# Side-chain changes in a minibinder against bacterial S23 ribosomal protein

The target is the bacterial S23 ribosomal protein: MVENKFNFEDLRVYQLVLELVDRIYELTKNWPREEVFGLTNQLRRAIVSILLNIAEGSSRTKKDFKHFLDLARGSLYECIACLQVALNQKYLSREEYQELYSRLQTVSKMISALKRSIK

The starting minibinder is: SEDEDDEEAVAIFRGMVSYSVGHALIKDLRERGVEATADSMSRDDVEAALEAFLERLDAEASPDIAELIVDAVLEIFEEEAAQ

Predicted starting complex, target first:
Amino acid sequence: MVENKFNFEDLRVYQLVLELVDRIYELTKNWPREEVFGLTNQLRRAIVSILLNIAEGSSRTKKDFKHFLDLARGSLYECIACLQVALNQKYLSREEYQELYSRLQTVSKMISALKRSIK
Amino acid sequence: SEDEDDEEAVAIFRGMVSYSVGHALIKDLRERGVEATADSMSRDDVEAALEAFLERLDAEASPDIAELIVDAVLEIFEEEAAQ
């Protein structure tokens, strides 16, 4: 078990993002085929980019890590923007949008907390 | 010390996040009809698949992170094969 400064909250962030990846891939699986290289790809890119930025930043200096966490938040906002477009196109329900938005807000708060913990 | 504990925790967290990217790669491959299993893909195959995946996403990973992602994919394959 991971304990100390990267503690239970860090495990929770990992689990939440993993669940988001699964949910987004399942959600977008049945979106119209014309979106395969459009909105579907954009949303999948955005969620994976959150993960890649966090992973890259964690291997860098503390200053660079903070920068990569800012990039991860940018990718998170891109996820929200893609979901808003999908909602407008009726690709997902309002309930599904609100569920995903709430989860993304939680991840955003955890990214901010992680950034503040870096001295 | 606290600094050494922080570094270990960050490394574990990095591994977990890399595992999530590996999971995303496997889902992407299977959705596209690729048989992504321990029997069907060597490490070199996984490396090539990761490169194609990241290129399609217009994303990058450093060699160290890419290696962790490949390791994670191979671990997932082994876990599934053991079930």
């Amino acid at each position: 078990m991971v304990e100390n400064k990267f503690n239970f909250e860090d495990l929770r962030v990992y689990q939440l993002v993993l669940e988001l990846v699964d949910r987004i891939y399942e959600l977008t699986k049945n979106w119209p085929r014309e979106e395969v290289f459009g909105l579907t790809n954009q949303l999948r890119r955005a969620i994976v980019s959150i993960l890649l930025n966090i992973a890259e930043g964690s291997s860098r200096t503390k200053k660079d890590f903070k920068h990569f966490l800012d990039l991860a938040r940018g990718s998170l906002y891109e996820c929200i923007a893609c979901l808003q477009v999908a909602l407008n196109q009726k690709y997902l329900s309002r309930e599904e949008y609100q569920e995903l938005y709430s989860r993304l807000q939680t991840v955003s708060k955890m990214i901010s907390a992680l950034k503040r913990s870096i001295k | 010390s606290e600094d050494e504990d922080d570094e270990e925790a960050v490394a574990i967290f990095r591994g977990m996040v890399s595992y999530s990217v590996g999971h995303a790669l496997i889902k992407d491959l299977r959705e596209r009809g690729v048989e992504a299993t321990a029997d069907s893909m060597s490490r070199d195959d996984v490396e090539a698949a990761l490169e194609a995946f990241l290129e399609r996403l217009d994303a990058e990973a450093s060699p160290d992170i890419a290696e962790l992602i490949v390791d994670a994919v191979l671990e997932i394959f082994e876990e599934e094969a053991a079930q």

All structures and mutation effects described here come from computation and have not been measured in the laboratory.

## 1. S20Y+S62H

The starting sequence is the first working design. Its S20, in helix 1, rests against target L51, while S62, in a loop, hydrogen-bonds to target E56. With S20Y+S62H the modelled interaction gets much weaker, and the pair is dropped.

The variant cannot be placed reliably on the target. Tyrosine may be too bulky, or histidine may disrupt the bonds to target E56, but the two effects cannot be separated.

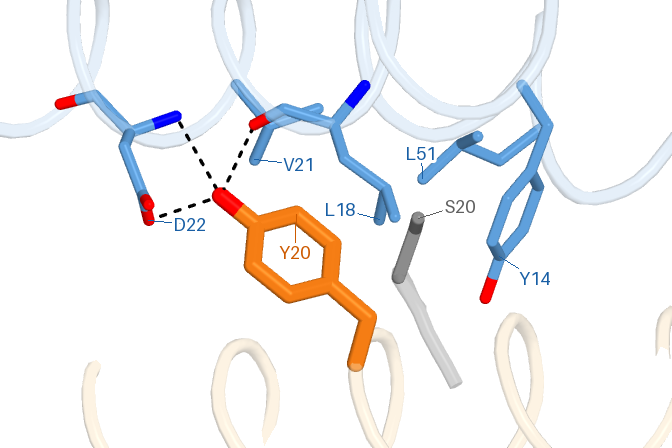
S20Y is shown with the old side chain in gray, the new one in orange, and target Y14, L18, V21, D22 and L51 in blue. Only one of the repeated predictions is pictured each time, with dashes for its possible hydrogen bonds; a bond that most other predictions lack is treated as absent in the text.

## 2. E31Y

E31Y replaces a helix 1 glutamate that forms a salt bridge with target R44. The predicted effect is negative, so E31 stays. No dependable model of the complex emerges, but a neutral tyrosine cannot pair charges with arginine, which probably explains the loss.

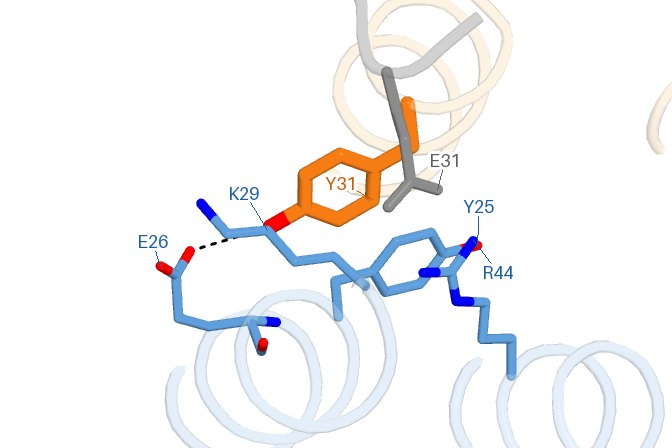
E31Y is shown with target Y25, E26, K29 and R44.

## 3. A59S

The binder's loop residue A59 only grazes target L52. A59S weakens the modelled interaction and is set aside. The variant's position on the target is uncertain, though a polar hydroxyl may be a poor neighbor for that leucine.

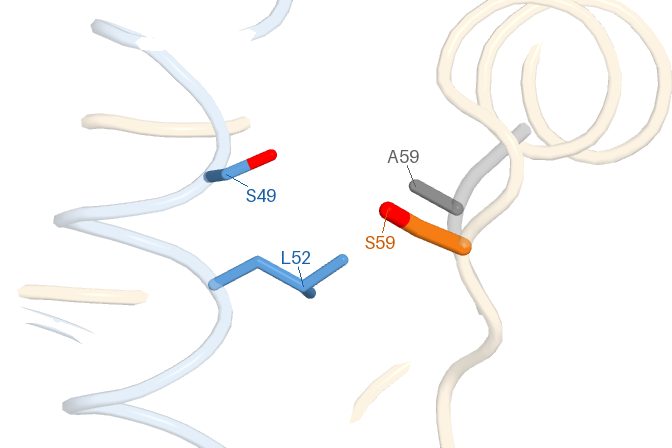
A59S appears beside target S49 and L52.

## 4. S20L

S20L changes the small polar residue lying against target L51. The modelled interaction gets much stronger, and this variant becomes the working design.

Leucine keeps that contact and also reaches target Y14, V17 and L18. It likely fills a hydrophobic patch that serine leaves mostly uncovered, outweighing the packing lost between binder R14 and target S59 and between binder D28 and target Y25.

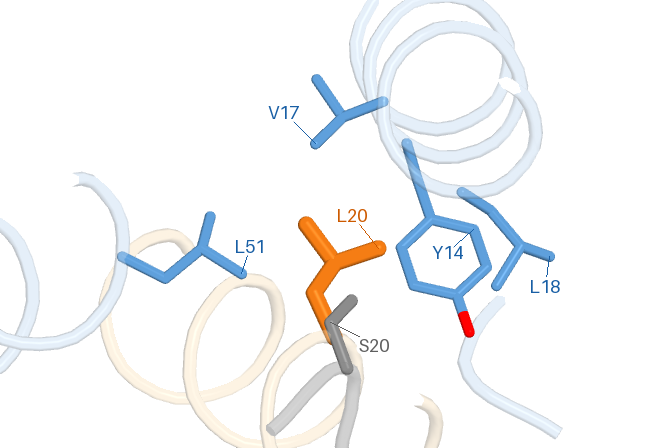
S20L is shown among target Y14, V17, L18 and L51.

## 5. M16L

In the working design, M16 of helix 1 lies against target F6 and Y14. The predicted effect of M16L is about neutral, and methionine is retained.

Leucine still meets target Y14 but trades F6 for D10, while binder R14 regains target S59. The two similarly sized hydrophobic residues seem to serve equally well.

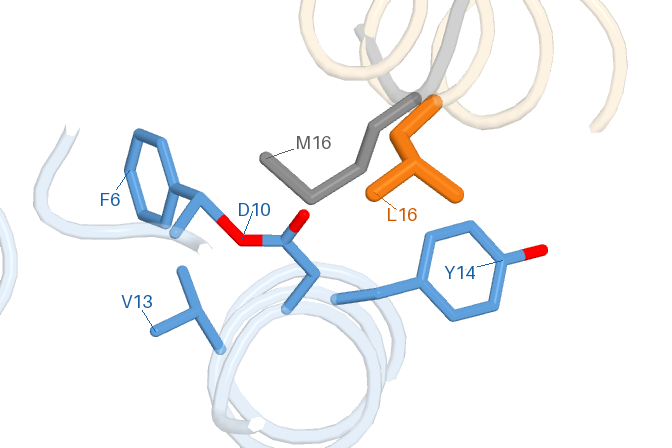
M16L is drawn with target F6, D10, V13 and Y14.

## 6. I65T

I65T alters a helix 3 residue that sits against target A55 and E56. The modelled interaction gets weaker, so isoleucine remains.

Threonine still touches target A55 and hydrogen-bonds to E56. That bond apparently fails to repay the lost nonpolar packing, perhaps because both partners must give up water to form it.

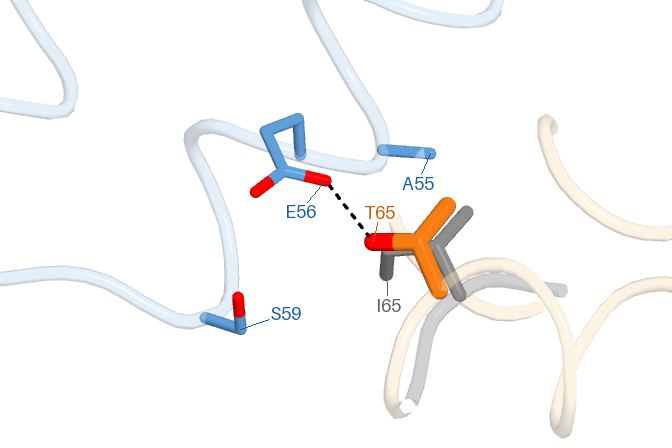
I65T appears with target A55, E56 and S59.

## 7. K27F

Binder K27, in helix 1, lies along target D22 and Y25 and forms salt bridges with D22 and E26. K27F has a negative predicted effect and is not kept.

Phenylalanine touches only target Y25. Binder H23 also loses its packing against target D22, and binder R56 its backbone hydrogen bond to target N41. Removing a positive charge beside two acidic residues is the likeliest cause.

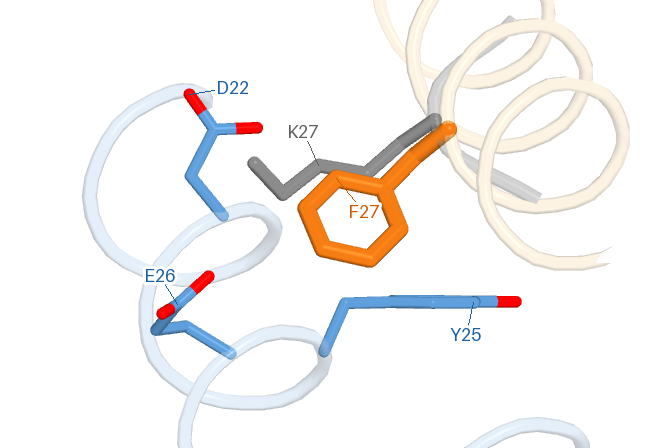
K27F is shown with target D22, Y25 and E26.

## 8. K27R

K27R exchanges the same lysine, with its contacts to target D22, Y25 and E26, for arginine. The modelled interaction is essentially unchanged, and the working design keeps lysine.

Arginine reproduces both the packing and the salt bridges. Together with K27F, this suggests that the position needs a long, positively charged side chain.

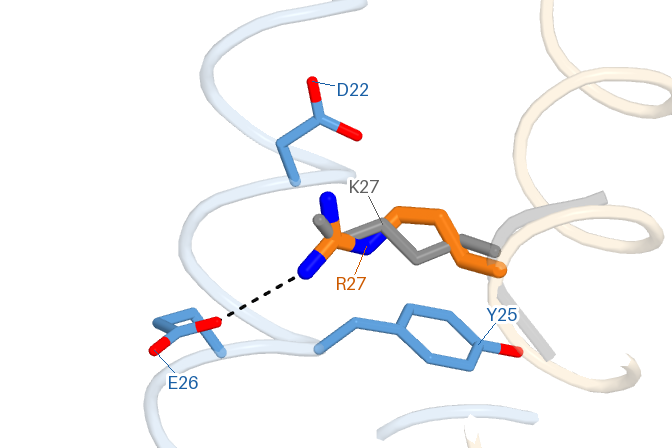
K27R is drawn beside target D22, Y25 and E26.

## 9. I65V

I65V shortens the isoleucine that meets target A55 and E56. There is little predicted effect either way, so I65 stays.

Valine preserves both contacts. Since it has nearly the shape of threonine, the earlier loss with I65T probably reflects polarity more than size.

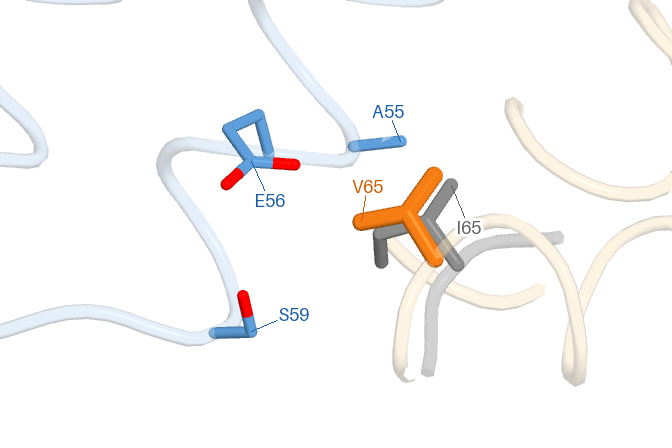
I65V is shown with target A55, E56 and S59.

## 10. L57T

From helix 2, binder L57 presses against target R44, R45 and V48. L57T makes the modelled interaction far weaker and is rejected.

Threonine reaches only target R45, and binder R56 loses its backbone bond to target N41. New contacts from binder D28 to target Y25 and binder L54 to target L52 do not compensate. Leucine's length probably lets it cover both the valine and the arginines' nonpolar stems.

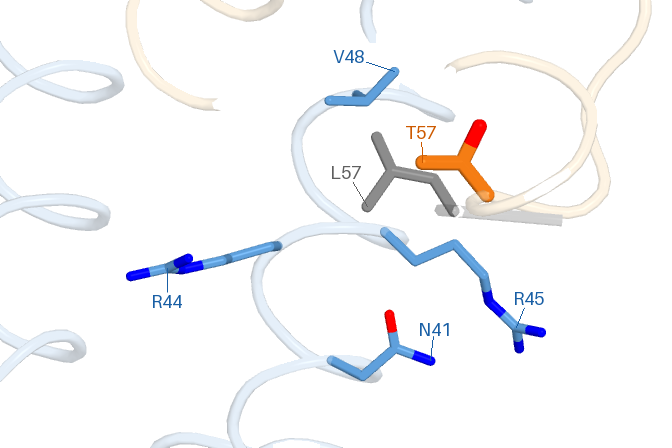
L57T appears among target N41, R44, R45 and V48.

## 11. V10R

V10R replaces a helix 1 valine that contacts target S58 and F65. The predicted effect is positive, and the mutation joins S20L in the working design.

Arginine hydrogen-bonds to the backbone of R60 in a target loop, and binder R14 again rests against target S59. Binder H23 loses its contacts with target D22, and binder K27 its salt bridge to that residue. Reaching the loop with a long hydrogen-bond donor seems worth this cost.

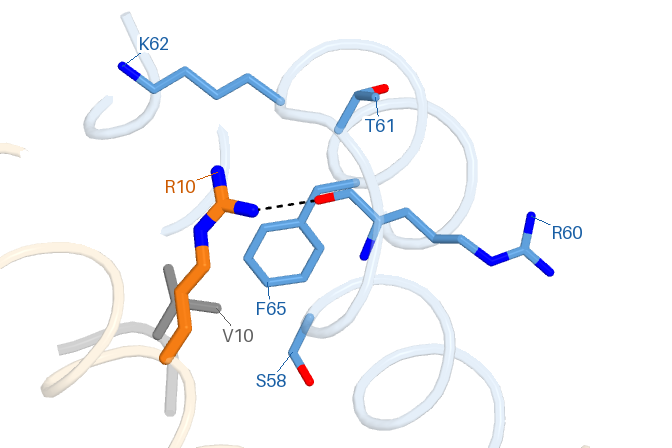
V10R is shown with target S58, R60, T61, K62 and F65.

## 12. I69K

Binder I69, in helix 3, makes only glancing contact with target L52. For I69K the predicted effect is strongly negative, so isoleucine is kept.

No trustworthy arrangement of the complex is found. So slight a contact hardly explains the loss, but I69 may help hold the binder's helices together, a job ill suited to a charged residue.

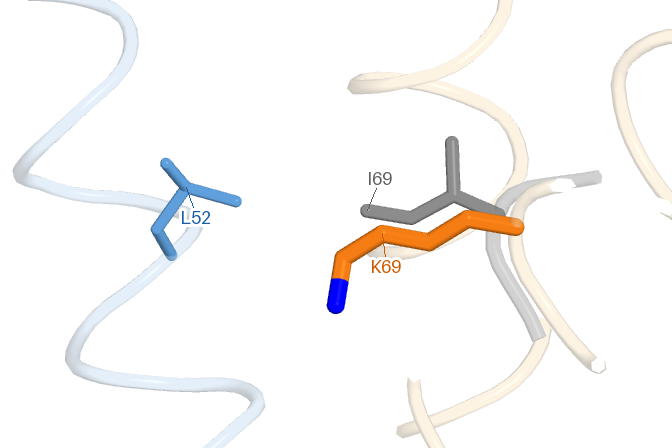
I69K is drawn beside target L52.

## 13. Y19R+A59L

Y19R+A59L changes a helix 1 tyrosine resting on target Y14 and the loop alanine that brushes target L52. The modelled interaction gets stronger, and both mutations enter the working design.

Binder R19 keeps the packing against target Y14 and adds a hydrogen bond to it. Binder L59 spreads across target R45, V48, S49 and L52, while binder K27 loses packing against target E26. The new bond, the broader nonpolar contact or both could be responsible, as neither mutation is tested alone.

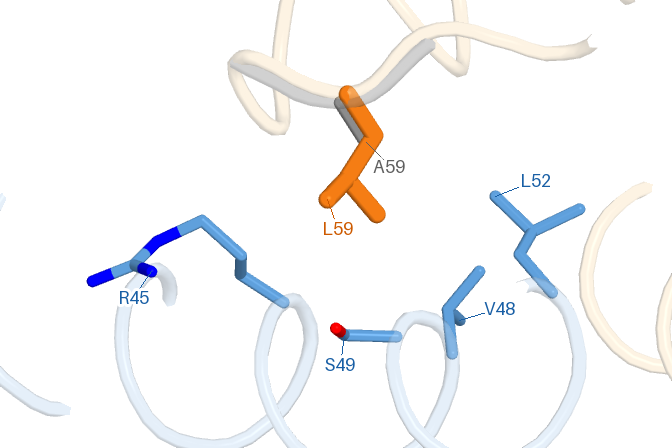
A59L is shown among target R45, V48, S49 and L52.

## 14. D58L

The binder's loop residue D58 is just within reach of target R45. With D58L, the modelled interaction weakens sharply, and aspartate stays.

Leucine finds no consistent partner on the target, and binder K27 loses packing against target D22. These changes do not readily explain so large an effect. Aspartate may shape the loop or attract the nearby arginine.

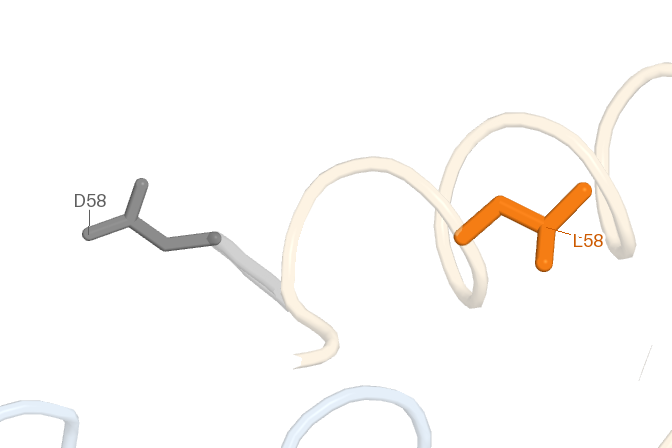
D58L is shown with the old binder laid onto the new pose and no target residue close enough to draw.

## 15. I69H

I69H returns to the helix 3 isoleucine at the edge of target L52. The predicted effect is large and negative, and the mutation is discarded.

As with lysine, the binder cannot be positioned with confidence. Two different polar replacements faring so poorly supports the idea of a hydrophobic, structural role.

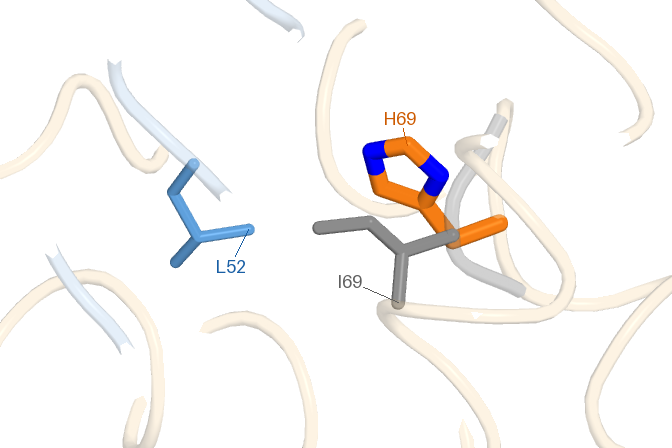
I69H appears next to target L52.

## 16. L57N

L57N puts a polar amide in place of the leucine spanning target R44, R45 and V48. The modelled interaction gets weaker, leaving the working design as it is.

Like threonine, asparagine touches only target R45, and the backbone bond from binder R56 to target N41 disappears. Similar size is apparently insufficient without leucine's nonpolar surface.

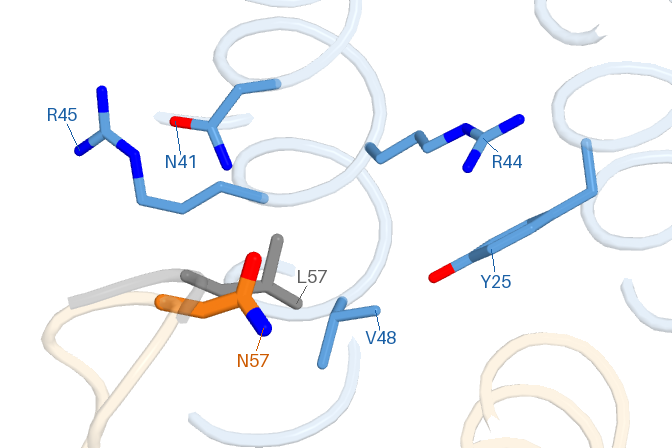
L57N is shown with target Y25, N41, R44, R45 and V48.

## What the target wants from a binder

The best design carries V10R+Y19R+S20L+A59L, and its modelled interaction is much stronger than that of the starting design. Its sequence is: SEDEDDEEARAIFRGMVSRLVGHALIKDLRERGVEATADSMSRDDVEAALEAFLERLDLEASPDIAELIVDAVLEIFEEEAAQ

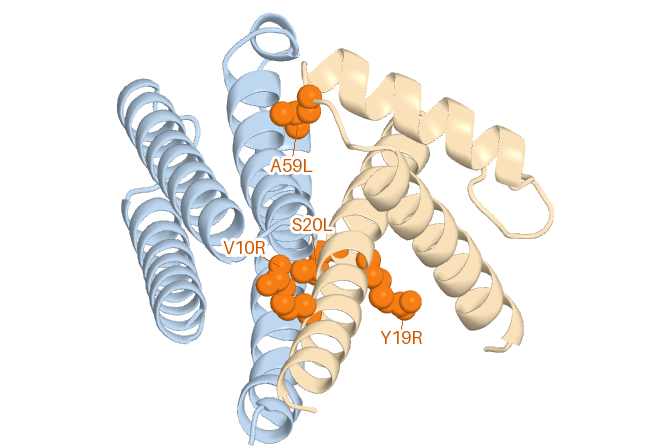
The whole final complex shows the target in pale blue and the binder in pale orange, with side chains that differ from the start as orange spheres.

The predictions favor a hydrophobic center. Binder L20, the clearest single gain, covers target Y14, V17, L18 and L51, with binder F13, V17 and V21 extending that surface. Binder L57 and L59 cover the area around target R45 and V48, although L59 is supported only in combination with R19. Methionine or leucine serves at binder position 16, and isoleucine or valine at 65.

Around this center, the predictions favor matched polar partners: arginine at binder position 10 for the target backbone at S58 and R60, lysine or arginine at 27 for target E26, and glutamate at 31 for target R44. The best design also has hydrogen bonds from binder R19 to target Y14 and from binder S62 to target E56.

The models argue against the polar replacements tried at binder positions 57, 59, 65 and 69, aromatic rings in place of the charges at 27 and 31, and the pair S20Y+S62H. They also favor keeping binder D58 and I69, which hardly contact the target yet appear very costly to replace.